User: How does a binder grip a surface that mixes greasy side chains, positively charged arginines and a glycine tail offering little but backbone? The target is a MoaD/ThiS family protein from Solidesulfovibrio, and the design is a 94-residue minibinder.

Target: MSRAVSVRLLAGLARQAASAPPDGRLDLADGETVASLAARCGVDPAAVGTVLVNGRAAGPEVRLAPGDDVVFVPPITGG

Starting binder: SSLRIIRRLFVKMYDPEKGKPVIVVFEYEVRTGDINVMISDEDYEGKKEEAKKIFEEYINTGGSLKEIKEKLKKLFNLPVVGAEDVEEVEEENQ

Structure prediction before any mutation:
């Protein structure tokens, strides 16, 4: 049984993340949340604007499930 | 492994009724022409097809960021509070 999620770090986030999975897949830890997944990828919380889980915005306390698609979006500041 | 060129338009709108942003991410893979659209709020999912057509026109005509922001503001009936258009090179075989 797969206990993995797919993870994408968009734009410059991929270059800033120290521990991002090279194949874009990460096995879930027990009780894994958006926040704990970000920490395991080495993503600086200040560098993230929005997190999408299965295409929908998700807060840091949201629990992840096997097969979830997680996308880290940088802050959007341009006009 | 091979490389792909992907162009992303990030759009941040604000929903004053919910007090929350609505994020739209457009992706365009340059070699294939494939387009993907993600909308952060399910209440706006019904606008995805029209948003995709607006983005497709923007890509095909070399339109301005100002123009697409106006069209999306009208489509979603939400103010646009930020937008960024970026192009990146990514590996396909991850």
């Amino acid at each position: 049984m797969s206990r993995a999620v797919s993870v994408r770090l968009l734009a410059g986030l991929a270059r800033q993340a120290a521990s991002a999975p090279p194949d874009g897949r990460l096995d879930l830890a027990d009780g894994e949340t958006v926040a704990s997944l970000a920490a395991r990828c080495g993503v600086d919380p200040a560098a993230v604007g929005t997190v999408l889980v299965n295409g929908r915005a998700a807060g840091p306390e949201v629990r992840l499930a096997p097969g979830d698609d997680v996308v880290f979006v940088p802050p959007i500041t341009g006009g | 492994s091979s490389l792909r060129i992907i162009r992303r338009l990030f759009v941040k709108m604000y929903d004053p009724e919910k007090g929350k942003p609505v994020i739209v991410v457009f992706e365009y893979e340059v070699r294939t022409g494939d387009i993907n659209v993600m909308i952060s709020d399910e209440d706006y999912e019904g606008k995805k097809e029209e948003a995709k057509k607006i983005f497709e026109e923007y890509i095909n005509t070399g339109g301005s960021l100002k123009e697409i922001k106006e069209k999306l503001k009208k489509l979603f009936n939400l103010p646009v509070v930020g937008a960024e258009d970026v192009e990146e090179v990514e590996e396909e075989n991850q």

Expert: In principle, it must bury nonpolar surface while giving partners to polar groups that lose their water. All structures and binding effects described here are computed, not measured.

User: Round 1 is Glu27Ala. Binder Glu27, on strand 2, forms a salt bridge with target Arg8. What happens?

Expert: Predicted binding is much weaker, with no reliable bound arrangement. Alanine cannot pair with arginine, which suggests the bridge matters. The starting design remains the baseline, and only an improvement replaces it.

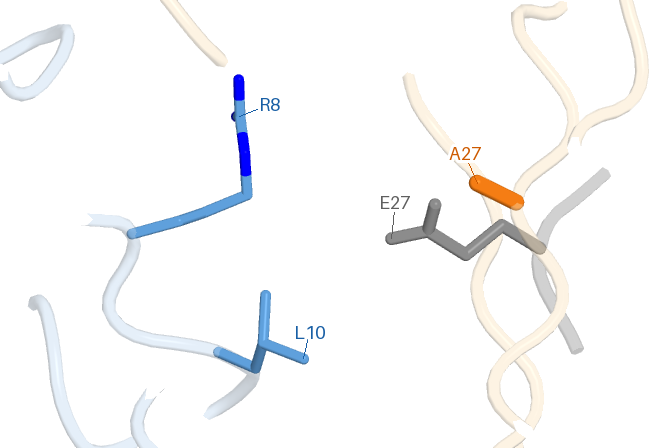
Glu27Ala near target Arg8 and Leu10, with the old side chain gray, the new one orange and target residues blue. Only one of the repeated predictions is pictured each time, with dashes for its possible hydrogen bonds; the text follows the consensus of the predictions, so the two can differ.

User: Round 2 combines Phe10Ile and Ala83Lys. Phe10, on strand 1, rests against target Leu10, Ala11, Val73, Pro74 and Ile76. Ala83, on strand 4, shares a backbone hydrogen bond with target Gly78.

Expert: The calculation strongly disfavors the pair and cannot place the binder with confidence. Isoleucine may fit the nonpolar patch badly, or lysine may crowd the tail.

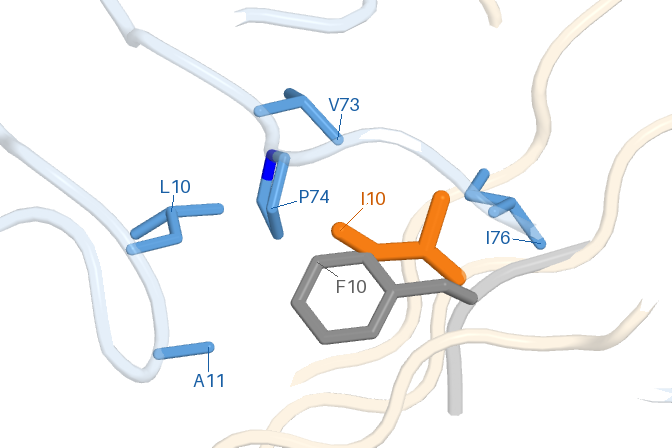
Phe10Ile overlaid on the baseline pose, near target Leu10, Val73 and Ile76.

User: What about Phe10Trp at that same patch, with Glu42Gln? Binder loop residue Glu42 lies against target Arg56 and forms a salt bridge with it.

Expert: Predicted affinity is lower, and the docking is uncertain. Tryptophan could be too bulky, though the lost charge may also contribute.

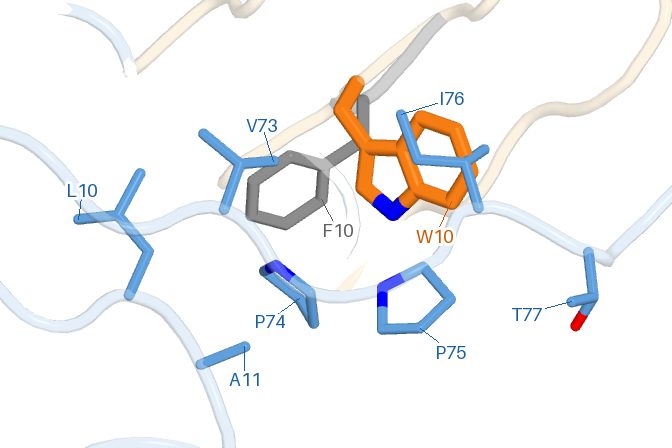
Phe10Trp overlaid on the baseline pose, near target Leu10, Pro74 and Ile76.

User: Round 4 brings Ile23Phe and Glu88Ile. Ile23, on strand 2, contacts target Thr50 and Ile76. Glu88, on strand 4, touches target Ala11, hydrogen-bonds to its backbone and pairs with target Arg15.

Expert: This is a poorer predicted binder, without a dependable placement. The ring may not fit at 23, and isoleucine cannot reproduce glutamate's polar contacts.

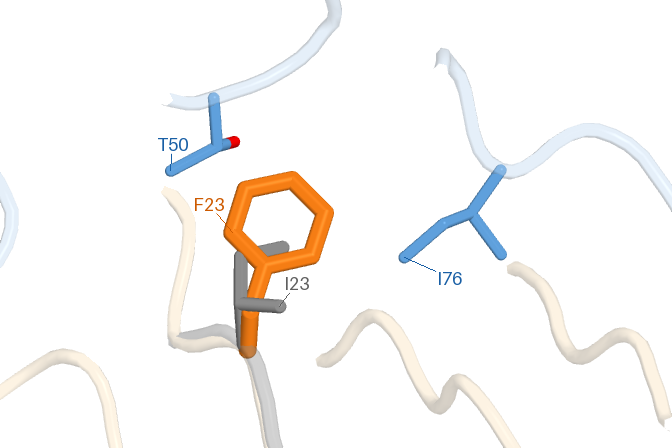
Ile23Phe overlaid on the baseline pose, beside target Thr50 and Ile76.

User: And Lys69Arg? Lys69, on helix 2, hydrogen-bonds to the backbone of target Gly79.

Expert: Predicted binding is about the same, so the baseline stays. Arginine keeps the bond and also leans on Gly79, while binder Glu88 loses its bridge to target Arg15. Either positive side chain seems to suit the tail's end.

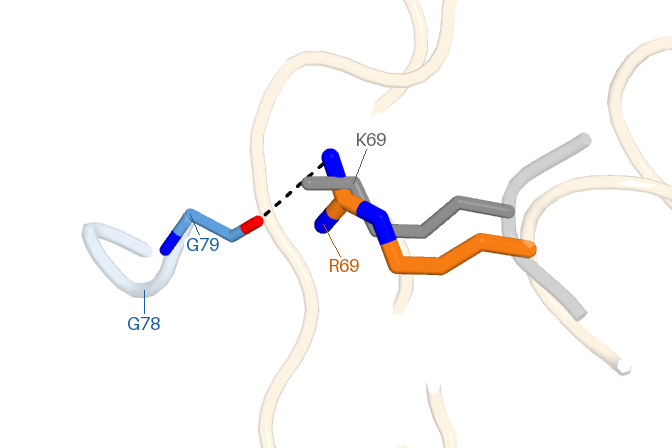
Lys69Arg beside target Gly78 and Gly79.

User: Round 6 is Arg8Lys with Ile39Met. Binder Arg8, on strand 1, touches target Leu10 and sits near the like charge of target Arg8. Ile39, on strand 3, grazes target Gly55.

Expert: The modelled interaction gets much weaker, and no clear pose emerges. Both substitutions look conservative, and the contacts do not show which is responsible.

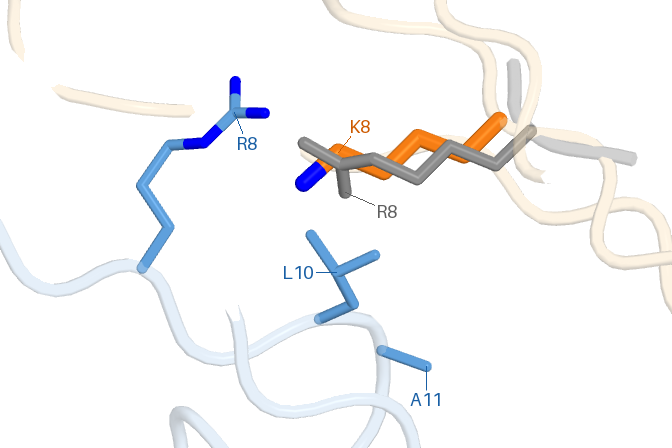
Binder Arg8Lys near target Arg8, Leu10 and Ala11.

User: How do Ile23Lys and Glu42Arg fare? The old residues contact target Thr50 and Ile76, and target Arg56, respectively.

Expert: Predicted affinity is far lower, with the binding geometry unresolved. Burying lysine's charge could be costly, as could setting arginine against arginine.

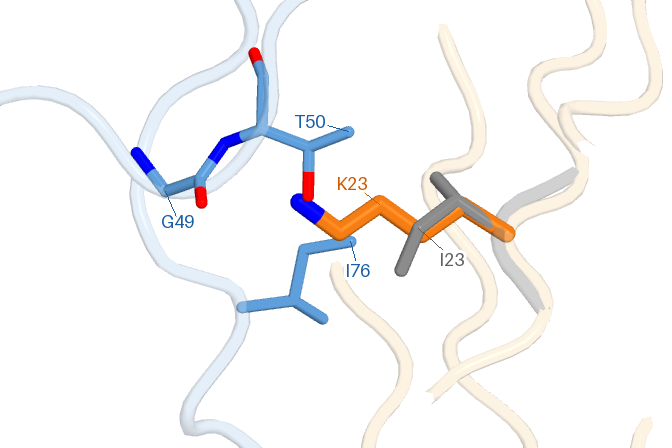
Ile23Lys overlaid on the baseline pose, near target Gly49, Thr50 and Ile76.

User: Round 8 is Phe10Val alone, replacing the ring that meets the target's nonpolar patch.

Expert: It is a much poorer predicted binder and lacks a convincing pose. Valine is probably too short to reach across from target Leu10 to Ile76.

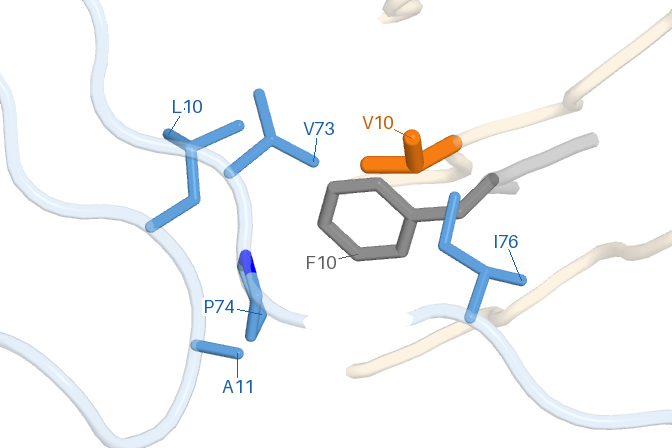
Phe10Val among target Leu10, Ala11, Val73, Pro74 and Ile76.

User: What if Arg8Lys comes with Glu88Arg? Binder Arg8 touches target Leu10, while Glu88 engages target Ala11 and Arg15.

Expert: These are heavily disfavored by the calculation, leaving no trustworthy contacts. The reversed charge may repel Arg15, but Arg8Lys is shared with round 6 and could be at fault too.

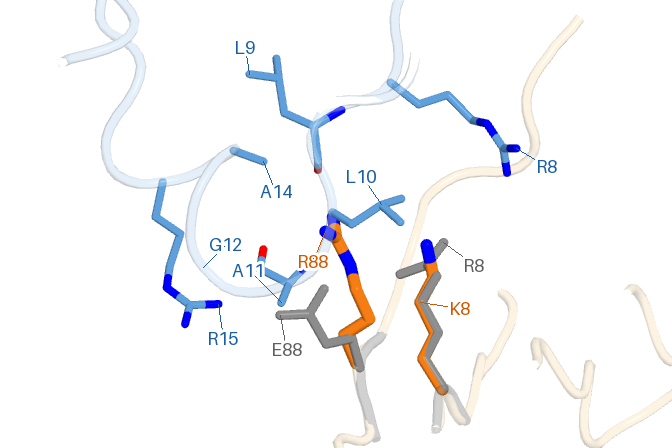
Glu88Arg and Arg8Lys overlaid on the baseline pose, near target Arg8, Leu10, Ala11 and Arg15.

User: Round 10 pairs Glu42Asn with Ala83Gly, at the salt bridge to target Arg56 and the backbone bond to target Gly78.

Expert: Predicted affinity is essentially unchanged, and neither is kept. Asn42 touches Arg56 without the bridge. Gly83 bonds to the backbones of target Thr77 and Gly78, while binder Glu84 loses its bond to the Thr77 backbone. The charge at 42 seems dispensable, at least in this pairing.

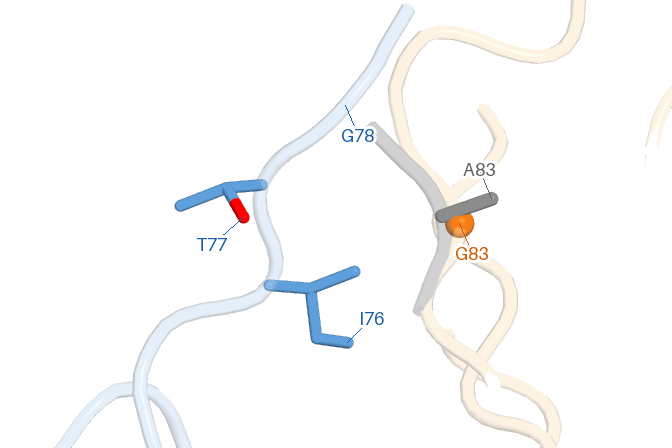
Ala83Gly beside target Ile76, Thr77 and Gly78.

User: Next come Glu84Lys and Gln94Leu. Glu84, on strand 4, touches target Ile76 and hydrogen-bonds to Thr77 and Gly78. Gln94, at the binder's end, has no steady target contact.

Expert: Predicted binding is stronger, and both enter the baseline. Lys84 only brushes target Ala11 and Ile76. Binder Met38 gains contact with target Gly55, binder Arg4 approaches target Arg8, and binder Glu88 loses its salt bridge. These contacts do not readily explain the gain.

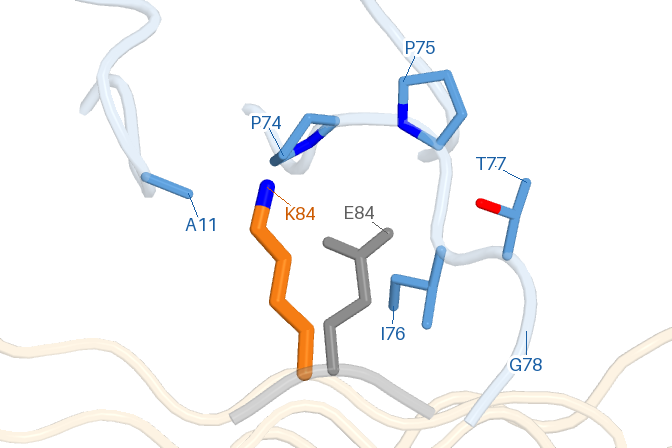
Glu84Lys near target Ala11, Ile76, Thr77 and Gly78.

User: Round 12 is Val86Tyr, on strand 4, where valine makes no consistent target contact.

Expert: The modelled interaction gets far weaker, and the binder's placement becomes doubtful. In this baseline, the larger ring may lack room.

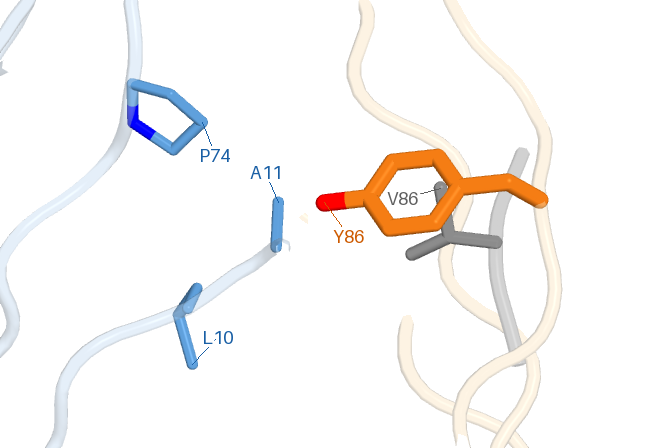
Val86Tyr near target Leu10, Ala11 and Pro74.

User: What of Glu42Arg with Lys69Tyr, replacing the partners of target Arg56 and Gly79?

Expert: Predicted binding is much weaker, with no settled pose. Repulsion from Arg56 would fit round 7 as well, but losing the positive charge near the target's terminus could also matter.

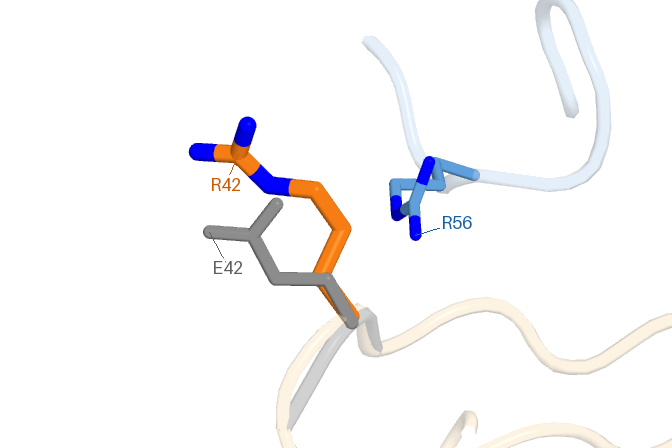
Glu42Arg overlaid on the baseline pose, beside target Arg56.

User: Round 14 is Phe10Met. In the current baseline, Phe10 touches target Leu10, Ala11, Val73 and Ile76.

Expert: The calculation favors it, so it carries forward. Met10 contacts target Leu10, Val73, Pro74 and Ile76. Its flexible, unbranched chain may follow this patch better than rigid rings or shorter, branched side chains.

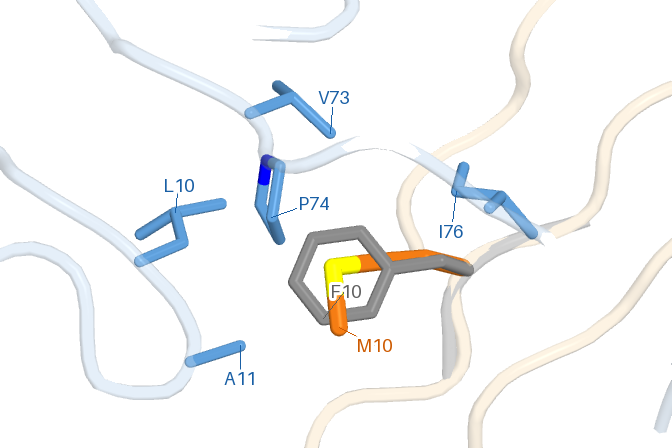
Phe10Met among target Leu10, Ala11, Val73, Pro74 and Ile76.

User: Round 15 combines Val30Glu and Val86Tyr. Val30, in a binder loop, has no stable target contact, and Val86 now just grazes target Ala11.

Expert: Predicted affinity is higher, and both join the baseline. Tyr86 lies against Ala11 and hydrogen-bonds to its backbone, a bond that binder Glu88 gives up. Glu30 makes no steady contact. Met10 may leave room for tyrosine that Phe10 denies in round 12, although Val30Glu could also account for the reversal.

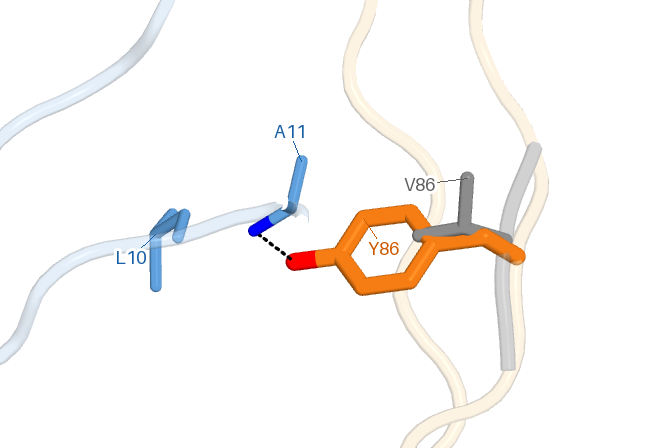
Val86Tyr beside target Leu10 and Ala11.

User: And Tyr86Gln, replacing that ring and its hydroxyl beside target Ala11?

Expert: That makes a far poorer predicted binder, so tyrosine stays. Gln86 still touches Ala11, but the backbone bond returns to binder Glu88, and Met10 loses contact with target Pro74. Tyrosine probably combines reach and packing in a way glutamine cannot.

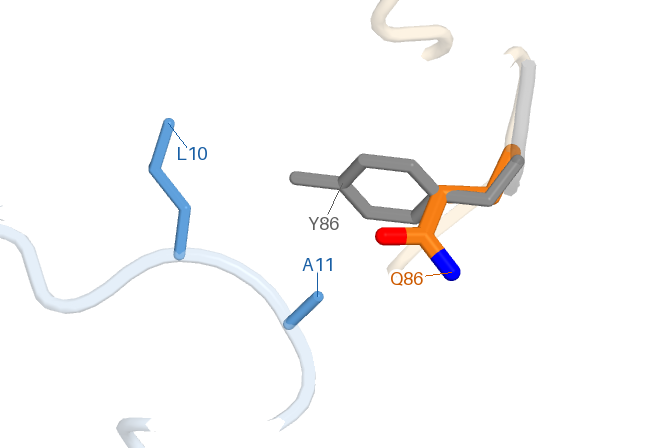
Tyr86Gln beside target Leu10 and Ala11.

User: Round 17 is Ile23Gln with Ala83Arg. Ile23 sits against target Thr50 and Ile76, and Ala83 bonds to target Gly78.

Expert: The pair is strongly disfavored by the calculation, with no credible docking. Polarity at 23 or bulk at 83 could be responsible, echoing rounds 7 and 2.

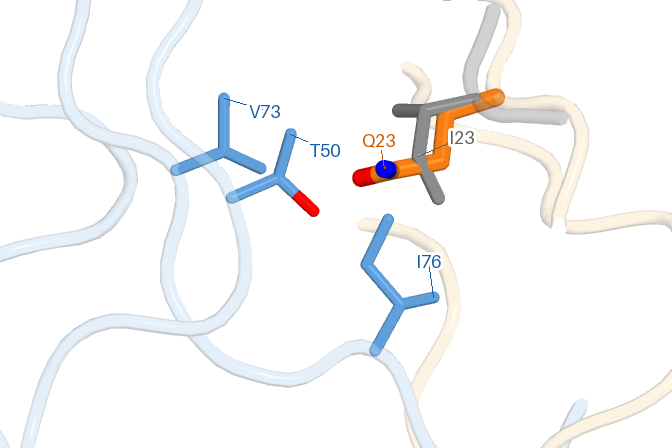
Ile23Gln overlaid on the baseline pose, near target Thr50, Val73 and Ile76.

User: How about Asp41Asn and Ala83Pro? Binder loop residue Asp41 lightly touches target Arg56, and Ala83 has its backbone bond to target Gly78.

Expert: Predicted affinity is much lower, and the pose is unreliable. Proline lacks a backbone amide hydrogen and may disrupt pairing with the tail, though its effect is not isolated.

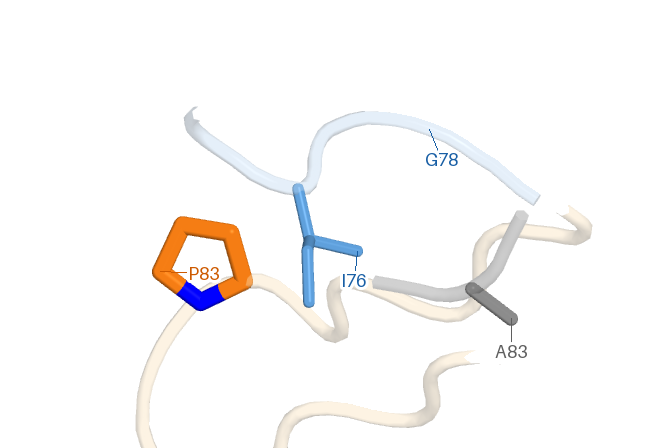
Ala83Pro overlaid on the baseline pose, near target Ile76 and Gly78.

User: Round 19 brings Ile54Leu, on helix 1, and Glu90Val, on strand 4. Neither old residue steadily contacts the target.

Expert: The modelled interaction gets stronger, and both are kept. The new residues also lack steady target contacts, but binder Glu45 now rests against target Arg56. A shift of helix 1 is possible, though the cause is unclear.

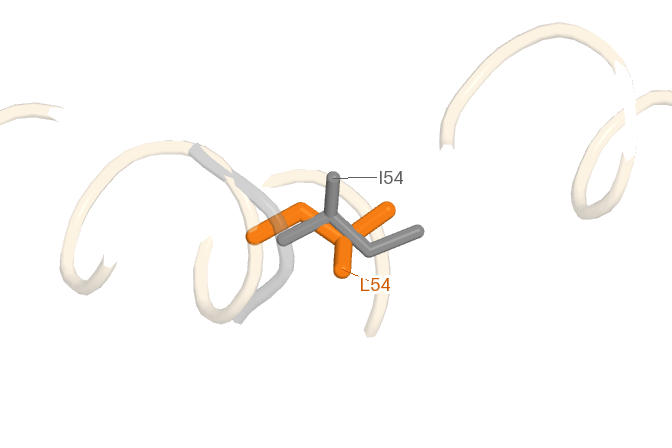
Ile54Leu, with no target residue close enough to be drawn.

User: Which design is best overall?

Expert: The round 19 design, whose predicted binding is far stronger than the starting design's, with a confidently modelled interface. It carries Phe10Met, Val30Glu, Ile54Leu, Glu84Lys, Val86Tyr, Glu90Val and Gln94Leu.

Final binder: SSLRIIRRLMVKMYDPEKGKPVIVVFEYEERTGDINVMISDEDYEGKKEEAKKLFEEYINTGGSLKEIKEKLKKLFNLPVVGAKDYEEVVEENL

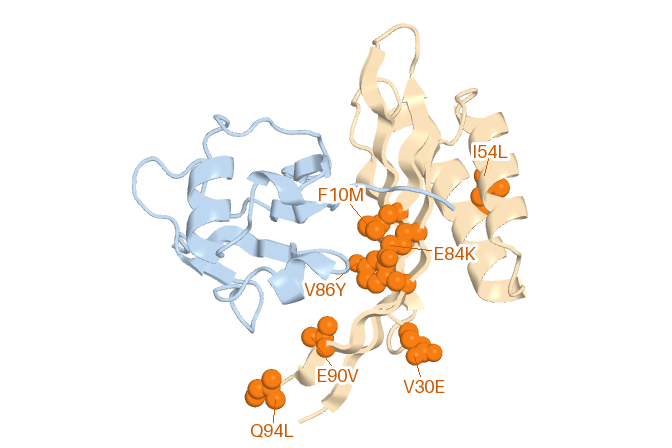
The whole final complex, with the target pale blue, the binder pale orange and side chains that differ from the start as orange spheres.

User: So what does this target want from a binder?

Expert: The predictions favor well-fitted nonpolar side chains over target Leu10, Pro74 and Ile76, with methionine at binder position 10 and isoleucine retained at 23. Alongside Met10 and Glu30, they favor Tyr86, which in the final model covers target Leu10 and Ala11 and bonds to the Ala11 backbone.

Around that center, binder Glu27 and Glu45 supply negative partners for target Arg8 and Arg56. Binder Arg8 leans on target Leu10, and Met38 meets target Leu52, Gly55 and Val71. The backbones of binder Ile39, Ser40 and Ala83 bond to target Arg56, Ala57 and Gly78, while lysine or arginine at 69 reaches target Gly79.

The clearest things to avoid in the predictions are alanine at binder position 27, valine at 10, glutamine at 86, and Tyr86 added alone while Phe10 remains. With less certainty, because these come in pairs, the predictions also disfavor isoleucine or tryptophan at 10, polar or aromatic residues at 23, lysine at 8, arginine at 42 or 88, and long positive side chains or proline at 83.